# An antibody Fv against a putative Se/S carrier protein-like domain

The binder covered a patch of strands and loops, including the N terminus, on a putative Se/S carrier protein-like domain-containing protein from Oscillospiraceae. This surface offered several basic side chains, a histidine and an aspartate. All structures and outcomes here were computed by comparing predicted complexes, not measured.

Target sequence: MKKTYIAMTSITYAYKAKTLFERNGIHCDVIRTPKNLGSGCGYSVAVRASSEQALALLDKHNIPHKSSYEI

Starting Fv: VH: DVQLQESGPGLVKPSQSLSLTCTVTGYSITSADWWNWIRQFPGNKLEWMGYISAGGSTYYNPSLKSRISITRDTSKNQFFLQLNSVTTEDTATYYCAILDQTRDYWGQGTLVTVSA VL: DIVLTQSPTIMSVSPGEKVTLTCSASSSVSSDDLYWYQQKPGSSPKVWIYSASKLASGVPARFSGSGSGTSYSLTISSMEAEDAASYFCLQDYSYPLTFGGGTKLELK

Binder residues carry H: or L: for the heavy or light chain, and target residues have no prefix. Numbering is sequential along each chain, not by an antibody scheme.

At the start, CDR-H2 met K18, H27 and D29, while H:W34 lay across K3, C28, D29, A46 and R48. The light chain touched M1, H27 and R48.

## The D29 strand and its surroundings

The first swap was H:S53->D, at a CDR-H2 serine that rested against D29 and hydrogen-bonded to it. The sequence containing it was predicted to bind far more loosely than the start. No reliable bound arrangement emerged, but the likely trouble was trading a hydrogen bond donor for a negative charge beside another carboxylate.

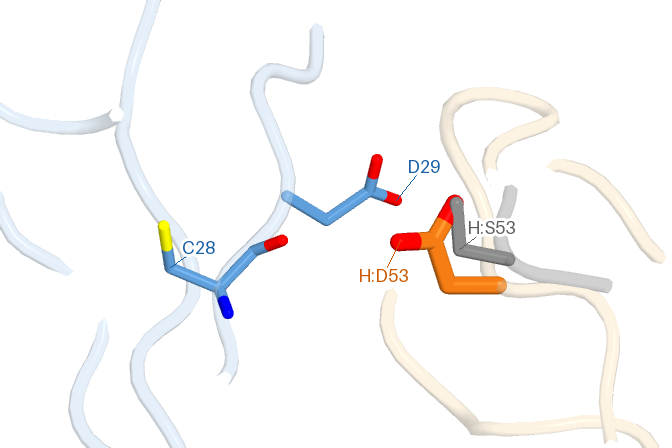
H:S53->D near C28 and D29, with the old side chain gray, the new one orange and target residues blue. These views use one predicted model apiece and draw its polar contacts as dashes; some don't hold up in repeat predictions, and the text doesn't count them.

Next came H:S31->H/H:G55->D/L:D33->Y. H:S31 had grazed I31, the H:G55 backbone had hydrogen-bonded to D29, and L:D33 had lain against M1 and bonded to its backbone. This binder was modelled as engaging far less tightly than the start and could not be placed with confidence. An acid near D29 or a bulky ring near M1 could have been responsible.

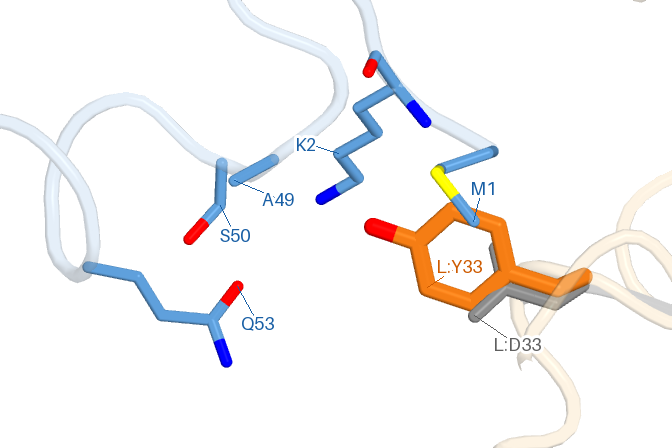
L:D33->Y with M1, K2, A49, S50 and Q53.

H:S53->N/H:Q101->W/L:Y95->Q changed the serine at D29, a CDR-H3 glutamine that brushed M1, K2 and I71, and a CDR-L3 tyrosine that leaned on H27 and hydrogen-bonded to R48. Next to the start, predicted binding was much worse. The new contacts were uncertain. Losing the ring against H27 plausibly hurt, though either of the enlarged side chains might also have fitted poorly.

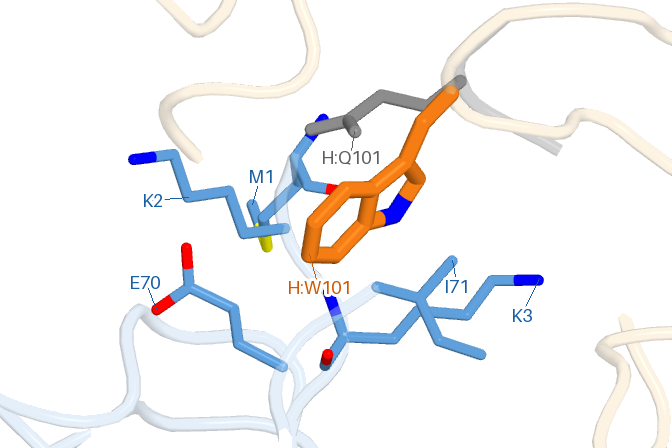
H:Q101->W with M1, K2, K3, E70 and I71.

In H:D33->N/H:S57->N/L:D32->S, the old residues had supplied a salt bridge to K3, a hydrogen bond to K18 on the helix, and faint contact with M1 and K2, respectively. The sequence was predicted to bind far more loosely than the start, and its position was unresolved. Removing two acids facing a lysine-rich surface may have weakened the electrostatic attraction.

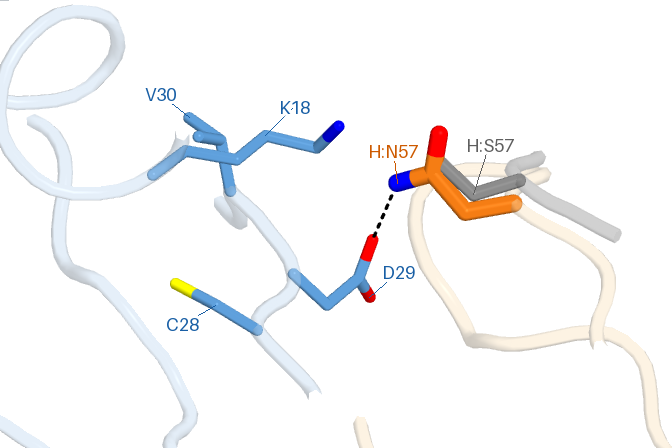
H:S57->N beside K18, C28, D29 and V30.

## Around M1 and H27

L:Y35->W replaced a CDR-L1 tyrosine that hydrogen-bonded to the M1 backbone. The binder bearing it was expected to engage less tightly than the start. Its geometry was too uncertain to read, but tryptophan lacks the hydroxyl and needs more room, so it probably could not reproduce that bond.

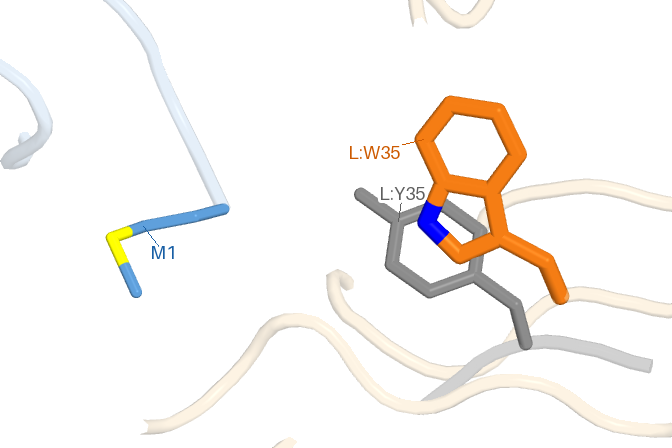
L:Y35->W next to M1.

H:Y51->W/L:Y93->A/L:S94->T altered a tyrosine that both packed against H27 and hydrogen-bonded to it, plus two CDR-L3 residues that skimmed M1. Compared with the start, computed binding was far worse, with no dependable placement. Disturbing the fit at H27 was a reasonable suspect, although the light-chain swaps could have contributed.

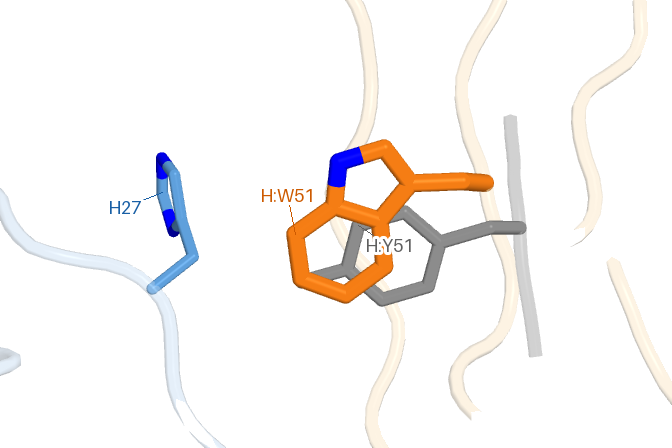
H:Y51->W next to H27.

L:L90->R put arginine in place of a CDR-L3 leucine that had no consistent contact with the target. The sequence containing it was predicted to bind more tightly than the start and became the best design so far. The arginine made no lasting contact either, so the contacts did not explain the gain. An indirect effect on loop shape or chain pairing was possible. Later variants all carried this swap.

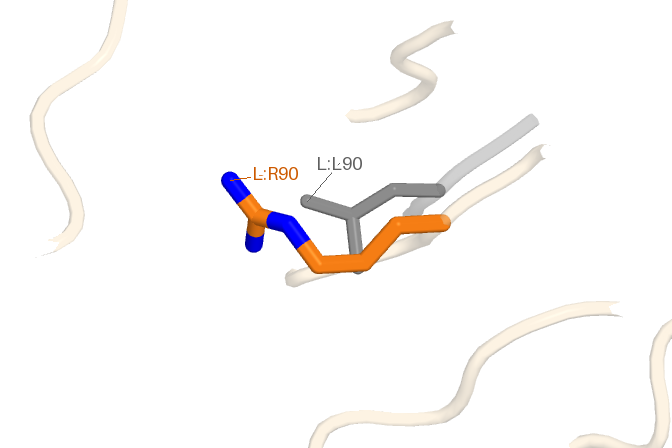
L:L90->R, with no target residue near enough to draw.

H:S57->R/H:Y59->E/L:D92->I followed. H:S57 now only brushed K18 and D29, while H:Y59 lay against H27. L:D92 touched M1, hydrogen-bonded to its backbone and formed a salt bridge with R48. The variant was modelled as engaging far less tightly than the best design so far. No trustworthy complex resulted, but isoleucine cannot form that salt bridge and glutamate offers H27 no ring, either of which might have mattered.

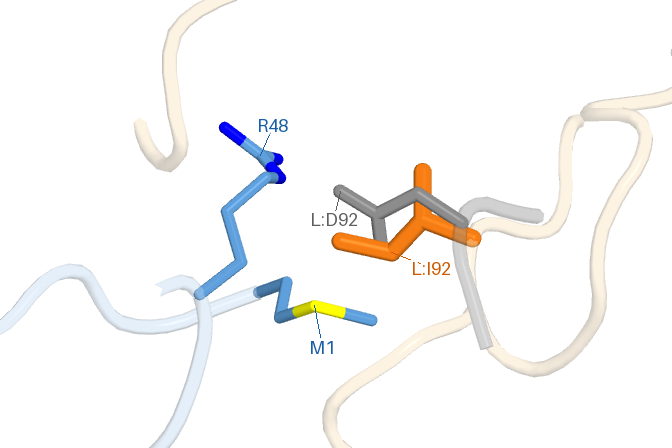
L:D92->I with M1 and R48.

H:Y51->S/L:Y93->L/L:Y95->E exchanged three tyrosines: H:Y51 at H27, L:Y93 at the fringe of M1, and L:Y95 at H27 and R48. Next to the best design so far, it was predicted to bind much worse, and its contacts could not be assigned. Taking two rings away from H27 probably removed much of the packing around that histidine.

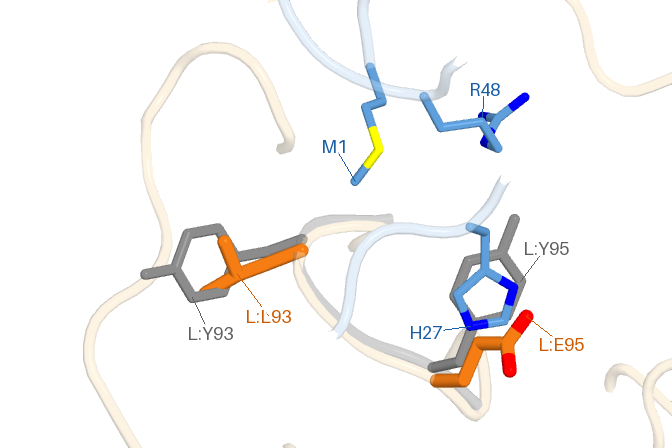
L:Y95->E and L:Y93->L with M1, H27 and R48.

## The salt bridges at K3 and R48

H:S31->G/H:D33->I/H:G56->N changed the aspartate paired with K3, along with residues that lightly touched I31 (H:S31) and D29 (H:G56). This sequence was computed to bind far more loosely than the best design so far and had no well-defined placement. Loss of the charge facing K3 was one possible cause, and altered loop shapes from adding and removing glycine were another.

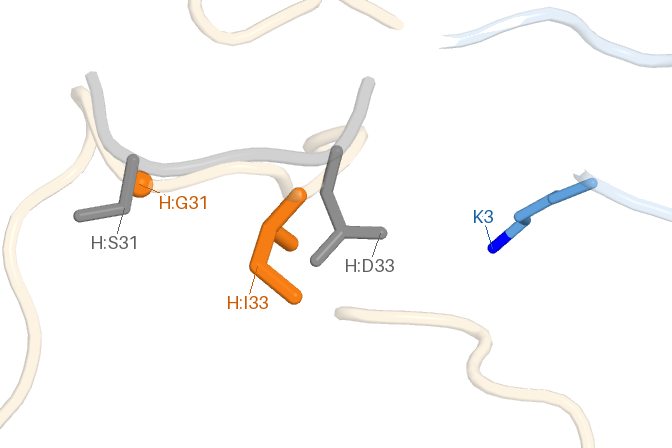
H:D33->I and H:S31->G with K3.

L:D92->E lengthened the acid that contacted both M1 and R48 by one methylene. The binder bearing it was predicted to engage less tightly than the best design so far. Glutamate kept the packing on M1, the bond to its backbone and the R48 salt bridge, so no lost contact accounted for the drop. The longer side chain may have fitted less comfortably in this version of the loop.

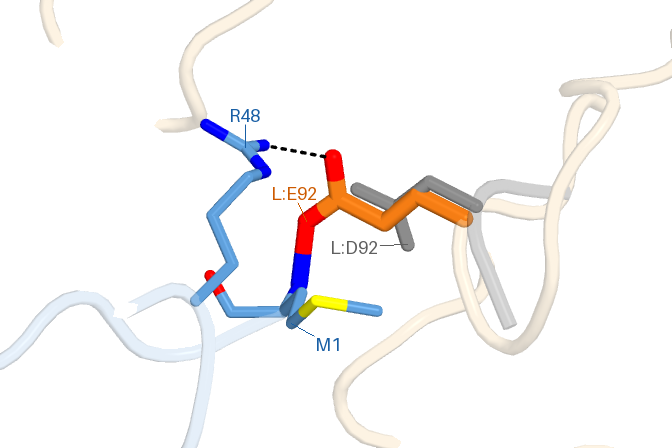
L:D92->E with M1 and R48.

## The CDR-H1 and CDR-L1 edges

H:S31->N/H:S57->N/L:D32->S involved only glancing contacts: H:S31 with I31, H:S57 with K18 and D29, and L:D32 with M1 and K2. Against the best design so far, modelled binding was worse. H:N31 still grazed I31, H:N57 added faint touches on E22 and C28, and L:S32 reached only M1. Losing an acid near K2 may have cost something, but such small shifts gave no clear explanation.

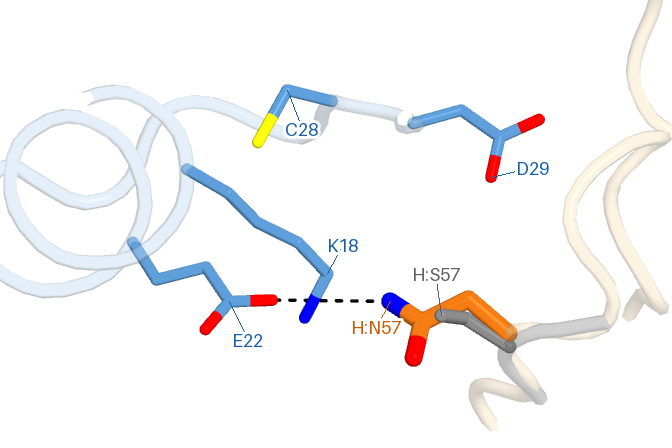
H:S57->N with K18, E22, C28 and D29.

H:S31->R/H:S53->Y/L:D33->K replaced the serine near I31, the serine bonded to D29 and the aspartate resting on M1. The sequence was predicted to bind far more loosely than the best design so far, leaving no credible bound model. Tyrosine may have crowded D29, and two new positive charges probably suited this largely basic patch poorly.

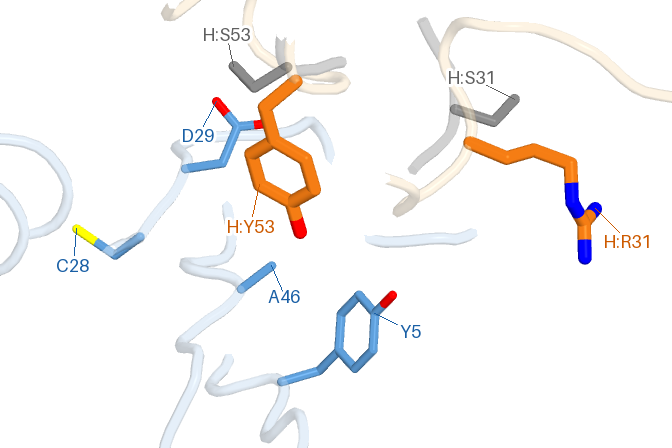
H:S53->Y and H:S31->R with Y5, C28, D29 and A46.

L:D33->E changed only that aspartate against M1. The binder bearing it was expected to engage far less tightly than the best design so far, and where it sat was uncertain. Since the charge was unchanged, side-chain length or shape seemed to matter here, which would also fit the variants carrying the larger tyrosine and lysine.

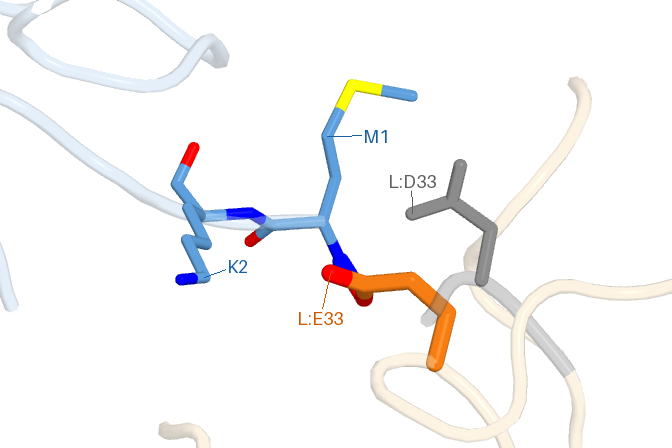
L:D33->E beside M1 and K2.

## The CDR3 loops at the N terminus

H:Q101->D placed an acid where glutamine had just reached M1 and K2. Next to the best design so far, the variant was predicted to bind about equally well, and it was not kept. The aspartate gained a hydrogen bond to the M1 backbone, perhaps offset by the cost of stripping water from a charged group.

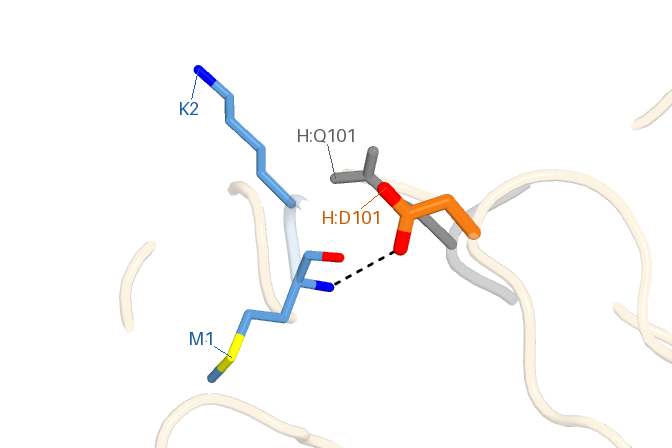
H:Q101->D beside M1 and K2.

H:Q101->D/L:D92->E/L:Y93->P combined two earlier swaps with a proline in CDR-L3. H:Q101 had brushed M1 and K2, L:D92 had held M1 and R48, and L:Y93 had skimmed M1. This sequence was predicted to bind more tightly than the best design so far and replaced it.

H:D101 again bonded to the M1 backbone. L:E92 kept its M1 packing and R48 salt bridge but lost its backbone bond, and L:P93 touched M1 only lightly. Proline may have reshaped the loop to accommodate glutamate while H:D101 took over the backbone bond. It was never tested alone, however, so the gain belonged to the combination.

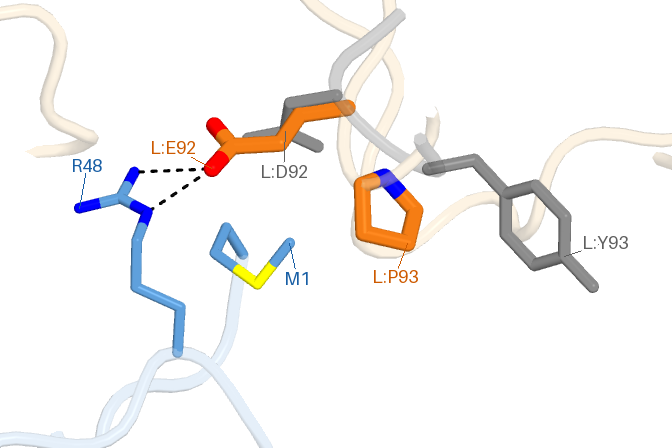
L:D92->E and L:Y93->P with M1 and R48.

## The whole interface

The best design overall carried H:Q101->D/L:L90->R/L:D92->E/L:Y93->P. It was predicted to bind far better than the start, with moderate confidence in the modelled interface.

Final Fv: VH: DVQLQESGPGLVKPSQSLSLTCTVTGYSITSADWWNWIRQFPGNKLEWMGYISAGGSTYYNPSLKSRISITRDTSKNQFFLQLNSVTTEDTATYYCAILDDTRDYWGQGTLVTVSA VL: DIVLTQSPTIMSVSPGEKVTLTCSASSSVSSDDLYWYQQKPGSSPKVWIYSASKLASGVPARFSGSGSGTSYSLTISSMEAEDAASYFCRQEPSYPLTFGGGTKLELK

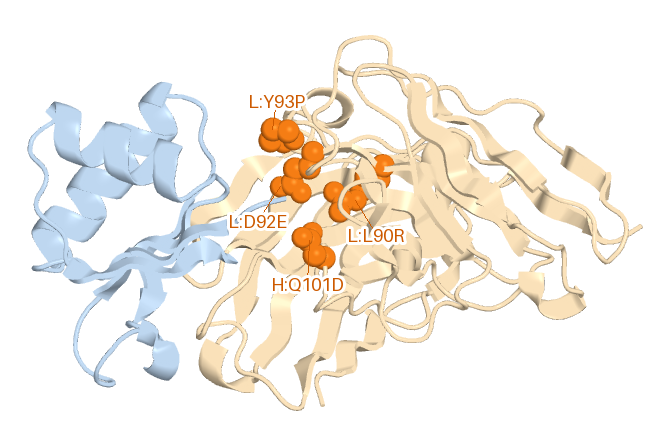
The whole final complex, with the target pale blue, the binder pale orange and side chains that differ from the start as orange spheres.

The predictions favored aromatic packing combined with well-placed acids. H:W34, never varied, spanned the strands, and tyrosines H:Y51, H:Y59 and L:Y95 surrounded H27. D29 was met by small, uncharged residues, through the H:S53 hydroxyl and the backbones of H:A54 and H:G55, while H:S57 bonded to K18. H:D100 paired with K3 and L:E92 with R48. The M1 backbone was held by H:D101, L:Y35 and the backbone of L:D32. Arginine was favored at L:90 despite having no steady contact, and glutamate at L:92 only alongside H:D101 and L:P93.

The clearest things to avoid, from single swaps, were aspartate at H:53, glutamate at L:33 and tryptophan at L:35. Combined swaps argued more tentatively against enlarging the residues around D29, replacing the tyrosines at H27, or removing the acids at H:33, L:32 and L:92.